Editing a minibinder against a cupin domain

The target is a Cupin type-2 domain-containing protein from Pseudomonadota.

Target sequence: MLVGYIHKPKGTGARMHTHPNEQFNFVLKGTLHGSVDGHDFVAPQGTLIYIPADTPHTISATQEEDVIFLAIKDLSHGIIGTAVDGTMDGALYDPGFEPGATKA

Starting binder: SELFDSSSDSEFMRLFAKKLAEKLQEKLKENPDIEEVLKVFMEVMEEMAKKAEEEGNEEAVKKFKGFYLIRNNS

Predicted starting complex, target first:
Amino acid sequence: MLVGYIHKPKGTGARMHTHPNEQFNFVLKGTLHGSVDGHDFVAPQGTLIYIPADTPHTISATQEEDVIFLAIKDLSHGIIGTAVDGTMDGALYDPGFEPGATKA
Amino acid sequence: SELFDSSSDSEFMRLFAKKLAEKLQEKLKENPDIEEVLKVFMEVMEEMAKKAEEEGNEEAVKKFKGFYLIRNNS
């Protein structure tokens, strides 16, 4: 499983994109804005967002404050990357979303 | 039944996300740092691994036995 602890600076967003993995976002601090399958949302702290597999989506912070959220992807049945020795290793990310690599 | 139950994997992920959200919503009142958030995440991972074992779904067990952590600071 992949989990991201993501800090998005105020006034930032991402390009609309898809990926084969279903994803959940949980808002820890601030407000997350975005779109999933053409449906716009405003997600304050404590909101759980579901992004189905292969579904166009984007997310952004507001102009006024940063947002912190968990991004949770299932990689056990992902198209890219494999688990090695019970440790996730070598997962490939969507273009423009390659974070710094971490250990589990 | 055991070979083609892909909906079973989606059900485990939905249940995981629901349990995690419920526990984190309780914790949010305390302004948890990343370590406290990850502790809750790992607790729910363990609960889901145990549930998957009880149901005999070894593929689902693998799903909850480990994770990569990514931090984005910018």

All structures and outcomes here are computed predictions, and none has been tested experimentally.

The first step edits the binder's loops with N31Q and S74M, and the ranking is essentially unchanged. Q31 makes no lasting contact. Where S74 only grazed the target, M74 hydrogen-bonds through its backbone to target H7 and K8, but binder N72 loses its packing on target I6. The starting binder stays.

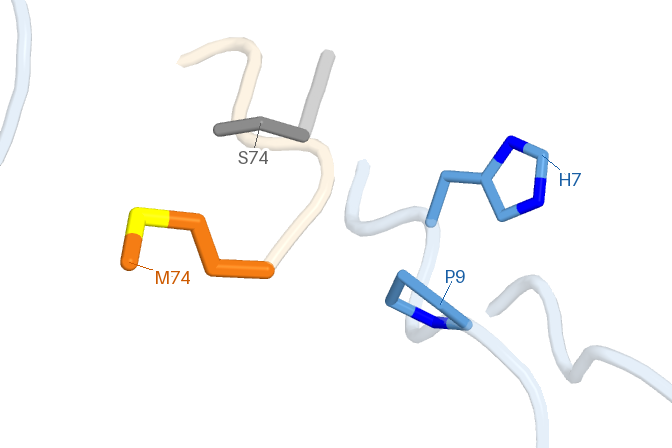
S74M near target H7 and P9, with the old side chain gray, the new one orange and the target blue. Throughout, dashed lines are the polar contacts of just the one model drawn; the text counts only contacts that most of the models share.

F67Q and N72L, both in the binder's strand, rank lower. F67 packed on target M1 and V3, whereas polar Q67 only brushes M1. The backbone hydrogen bonds from position 72 to target Y5 and H7 disappear, as do those from binder Y68 to target M1 and V3, and the binder shifts. Disrupted pairing between the strands probably explains the drop.

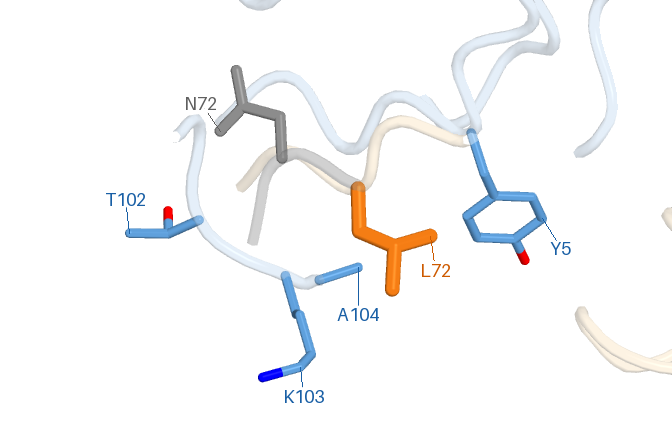
N72L with target Y5 and K103, the old binder overlaid on the new pose.

With A17G in the first helix and L69F in the strand, the binder is predicted to bind more tightly. G17 gives up most of alanine's contact with target F24 and L48, while neighboring binder F16 gains F24. F69 keeps leucine's contact with target V3 and also reaches Y5. The broader aromatic surface may help, though neither edit is tested alone. This becomes the best design so far.

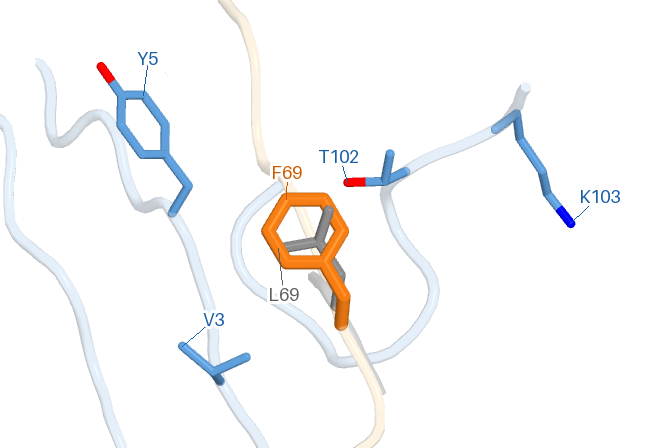
L69F beside target V3 and Y5.

I34M and R71N leave the ranking about where it was. In the second helix, M34 packs on target Y5 as isoleucine did. In the strand, the shorter N71 largely loses Y5. The binder shifts and its N73 gains a hydrogen bond to target H7, perhaps compensating. Neither edit is kept.

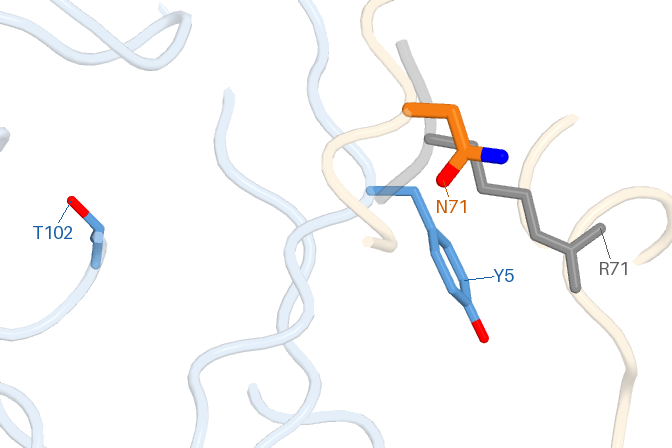
R71N near target Y5 and T102.

Next come N72E and S74Q, and the result is superior by the score. At the strand's end, E72 retains the backbone bonds to target Y5 and H7 and adds packing on I6. Q74, unlike serine, packs on I6 and hydrogen-bonds to target H7 and K8. Longer polar side chains plausibly secure this end by offering both packing surface and hydrogen bonding. Both edits join A17G and L69F in the best design so far.

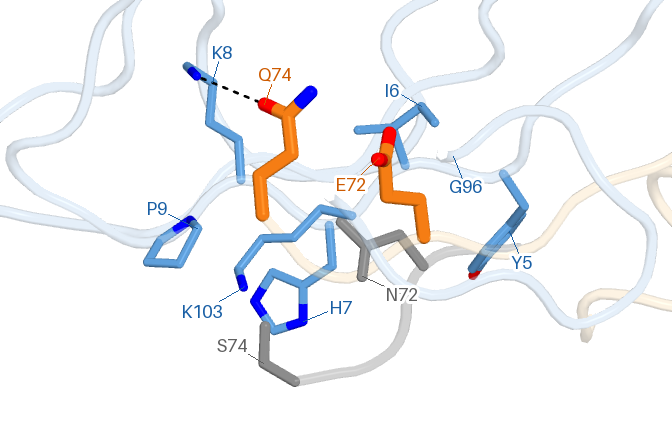
N72E and S74Q along target Y5, I6, H7 and K8.

F16Y and I70Y rank far lower. Binder F16 packed on target F24 and I72, but Y16 contacts M1 instead. In the strand, I70 packed on target L2, G4 and G96. Y70 keeps the backbone bonds and touches more of the target, including I6 and Y93, so extra contact is no guarantee. A hydroxyl may suit the greasy patch at 16 poorly, or the ring at 70 may be too bulky.

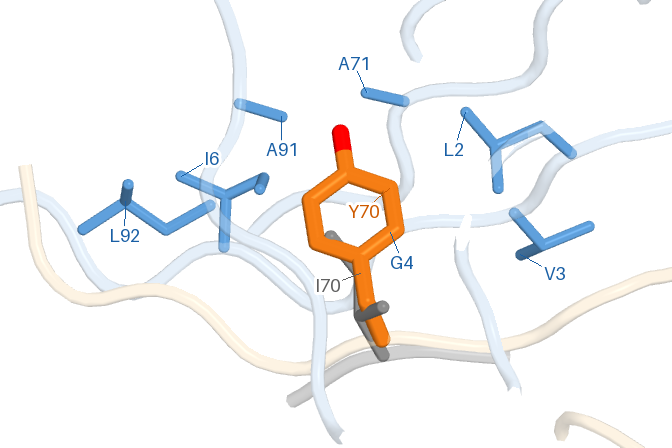
I70Y among target L2, V3, G4 and I6.

The pair L38F and I70M is predicted to bind more weakly. In the second helix, F38 packs on target V3, Y5 and L70, where leucine hardly reached V3. M70 retains target L2 but loses G4 and G96. Flexible methionine may fit this spot less snugly than branched isoleucine, although F38 could also be responsible.

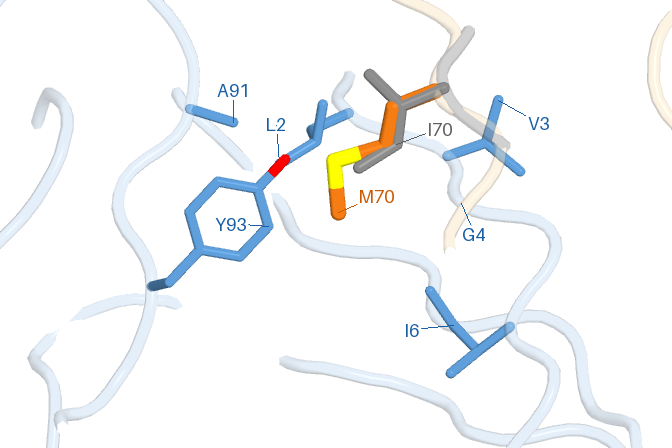
I70M near target L2, V3 and G4, the old binder overlaid on the new pose.

R14Q and Y68Q make no real difference to the ranking. In the first helix, Q14 picks up target Y50, where arginine had no stable partner. In the strand, Q68 loses tyrosine's packing on target L75 but keeps the backbone bonds to M1 and V3, suggesting that these matter more than the ring. The best design so far stands.

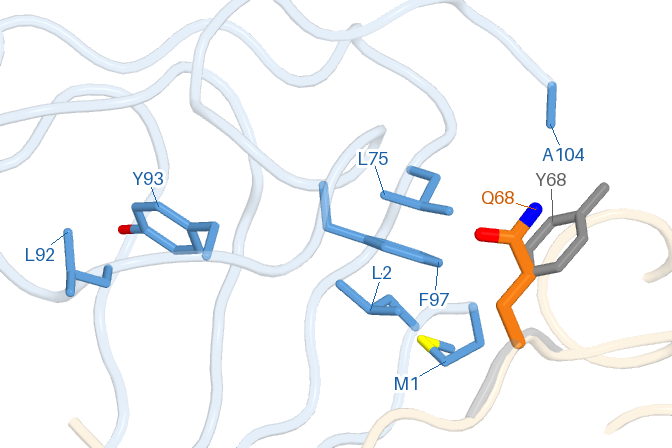
Y68Q near target M1, L2 and L75.

L20F with Y68W is far inferior by the score. F20 packs on target L48 and I72, which is more than leucine did, and W68 trades target L75 for F97 and A101. The binder shifts, and in its first helix A21 and Q25 lose their packing on target F26. The larger rings may push that helix out of place.

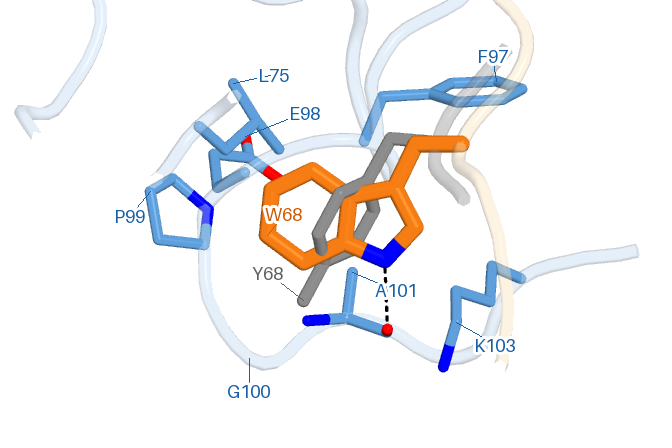
Y68W with target L75, F97 and A101.

After L24M and R71M, the design ranks much as before and is not adopted. In the first helix, M24 keeps target F26 and adds target L28, while M71 packs on target Y5, which arginine now only grazes. However, binder A21 loses target F26 and binder L28 loses target Q45, so gains and losses may cancel.

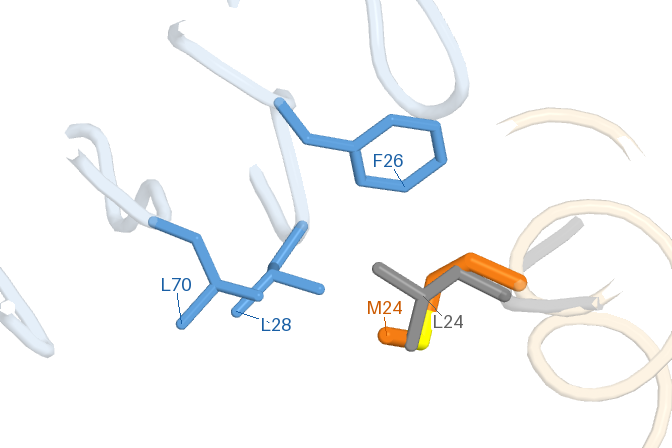
L24M beside target F26, L28 and L70.

V37M and Q74Y lower the ranking. In the second helix, V37 sat against target L28 and L70, and the longer M37 contacts F26 instead, while binder A21 loses F26. Y74 keeps target I6 and adds P99, but now bonds to K8 through its backbone. Methionine may crowd the hydrophobic patch, or tyrosine may be a poorer partner for K8.

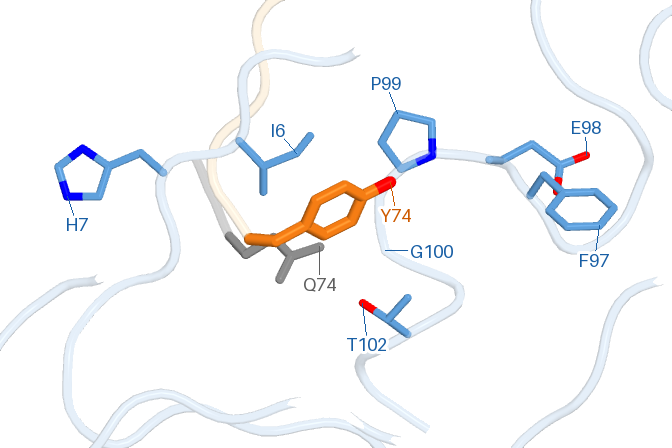
Q74Y near target I6, H7 and P99.

The binder carrying V37I and M45A, both in the second helix, is predicted to bind much more weakly. I37 preserves valine's contacts with target L28 and L70. A45 no longer reaches target M1 as methionine did, and binder F67 loses target V3. Although binder F41 gains M1, a gap left by alanine seems the likelier cause.

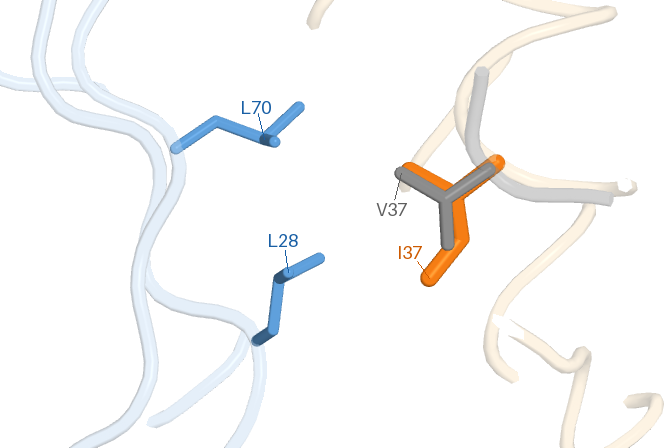
V37I against target L28 and L70.

F16M and I70L are inferior by the score. M16 holds target F24 but loses I72. L70 in the binder keeps its backbone bonds, yet exchanges target L2, G4 and G96 for F97. Both replacements are hydrophobic, so shape probably matters here as well as greasiness.

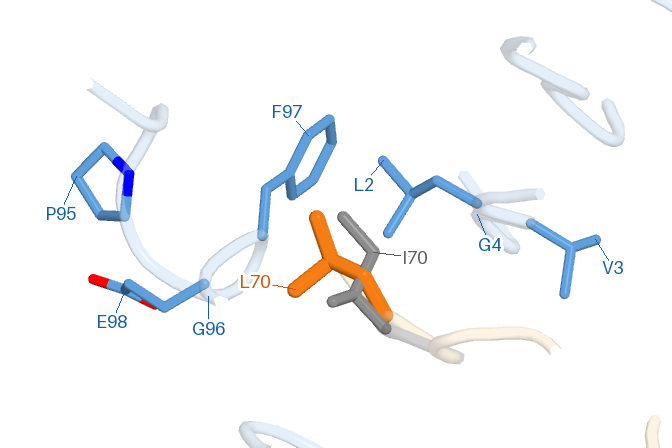
I70L near target L2, G4, G96 and F97.

G66N and E72K produce a near tie, and the best design so far remains. N66, just before the strand, keeps the backbone bond to target M1. K72 preserves the bonds to target Y5 and H7 and the packing on I6. Since the charge is reversed with little effect, negative charge at 72 seems unnecessary.

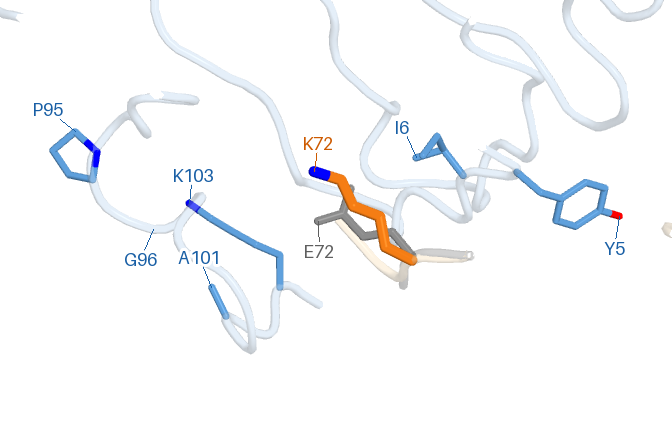
E72K beside target Y5 and I6.

With D9Y and F67M, the design ranks lower. Y9, in the first helix, gains a hydrogen bond to target D74, where aspartate had no regular contact. M67 keeps target V3 but loses M1. As with the earlier glutamine, removing the ring at 67 costs packing on M1, which may outweigh the new bond.

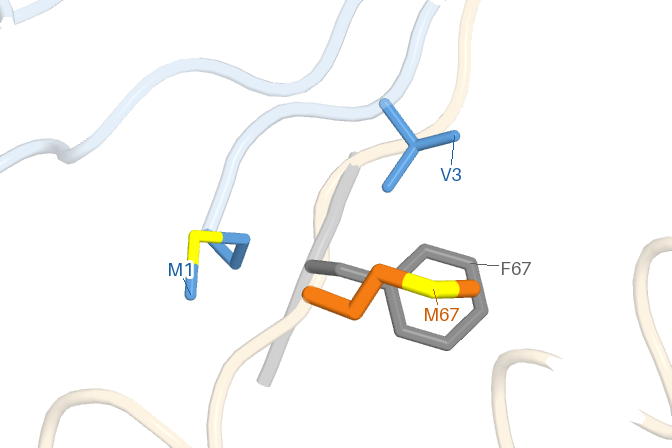
F67M next to target M1 and V3.

Q25R and I34M leave the design about level by the score, and are set aside. In the first helix, R25 retains glutamine's packing on target F26 and its hydrogen bond to the G46 backbone, but no longer packs on G46. M34 again covers target Y5. Both replacements appear able to do the old jobs.

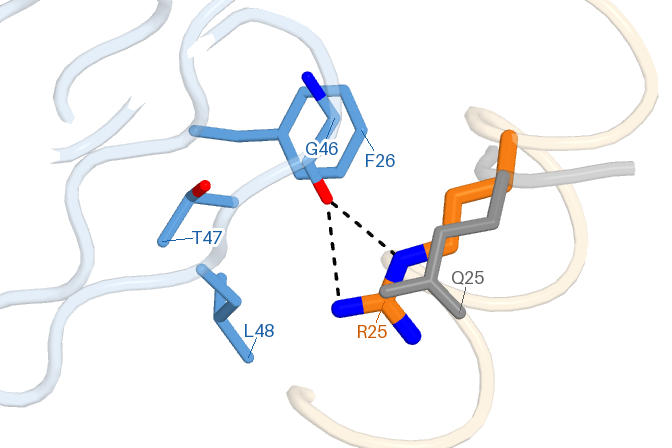
Q25R near target F26 and G46.

M13Q and I70L rank far lower. In the first helix, M13 packed on target M1, E22, F24 and D74, while Q13 retains only E22, now with a hydrogen bond. Binder L70 again loses target G4 and G96, and binder A21 and L28 lose packing too. The fall is larger than when I70L accompanied F16M, hinting that a nonpolar side chain at 13 matters.

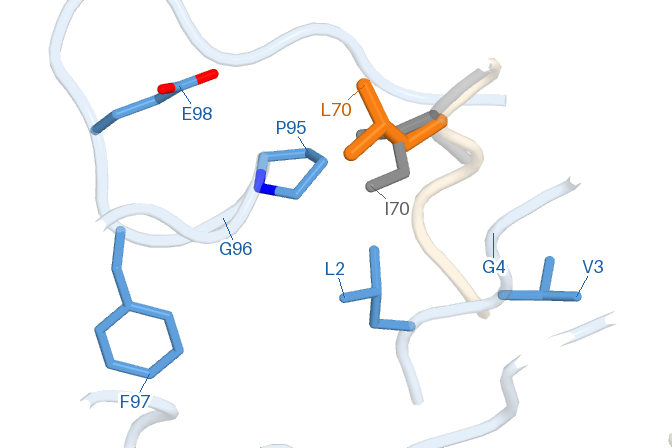
I70L with target L2, V3, G4 and G96.

The best design overall carries A17G, L69F, N72E and S74Q. It ranks higher than the start, and its interface is predicted with confidence.

Final binder: SELFDSSSDSEFMRLFGKKLAEKLQEKLKENPDIEEVLKVFMEVMEEMAKKAEEEGNEEAVKKFKGFYFIRENQ

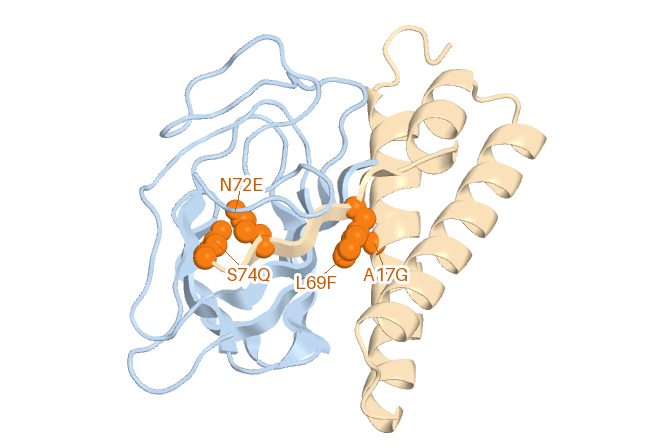
The final complex, with the target pale blue, the binder pale orange and side chains that differ from the start as orange spheres.

The predictions favor a binder that pairs with the target's first strand, from M1 to H7, through backbone bonds at binder positions 66, 68, 70, 72 and 74. Along that stretch they favor phenylalanine at 67 and 69 to cover target M1, V3 and Y5, and isoleucine at 70 against L2 and G4. At the end, they favor a long polar residue of either charge at 72 and glutamine at 74, near target I6 and K8.

The helices supply fitted hydrophobic side chains: binder M13 and F16 on target F24, M45 on target M1, and compact V37 on target L28 and L70. Binder A21, L24, Q25 and L28 surround target F26. Positions 25, 34 and 71 tolerate the replacements tried.

Because every step pairs edits, these individual preferences remain inferences. The predictions argue against breaking the strand pairing, replacing I70, making 13 or 67 polar, shrinking M45, or adding bulky rings simply to touch more of the target.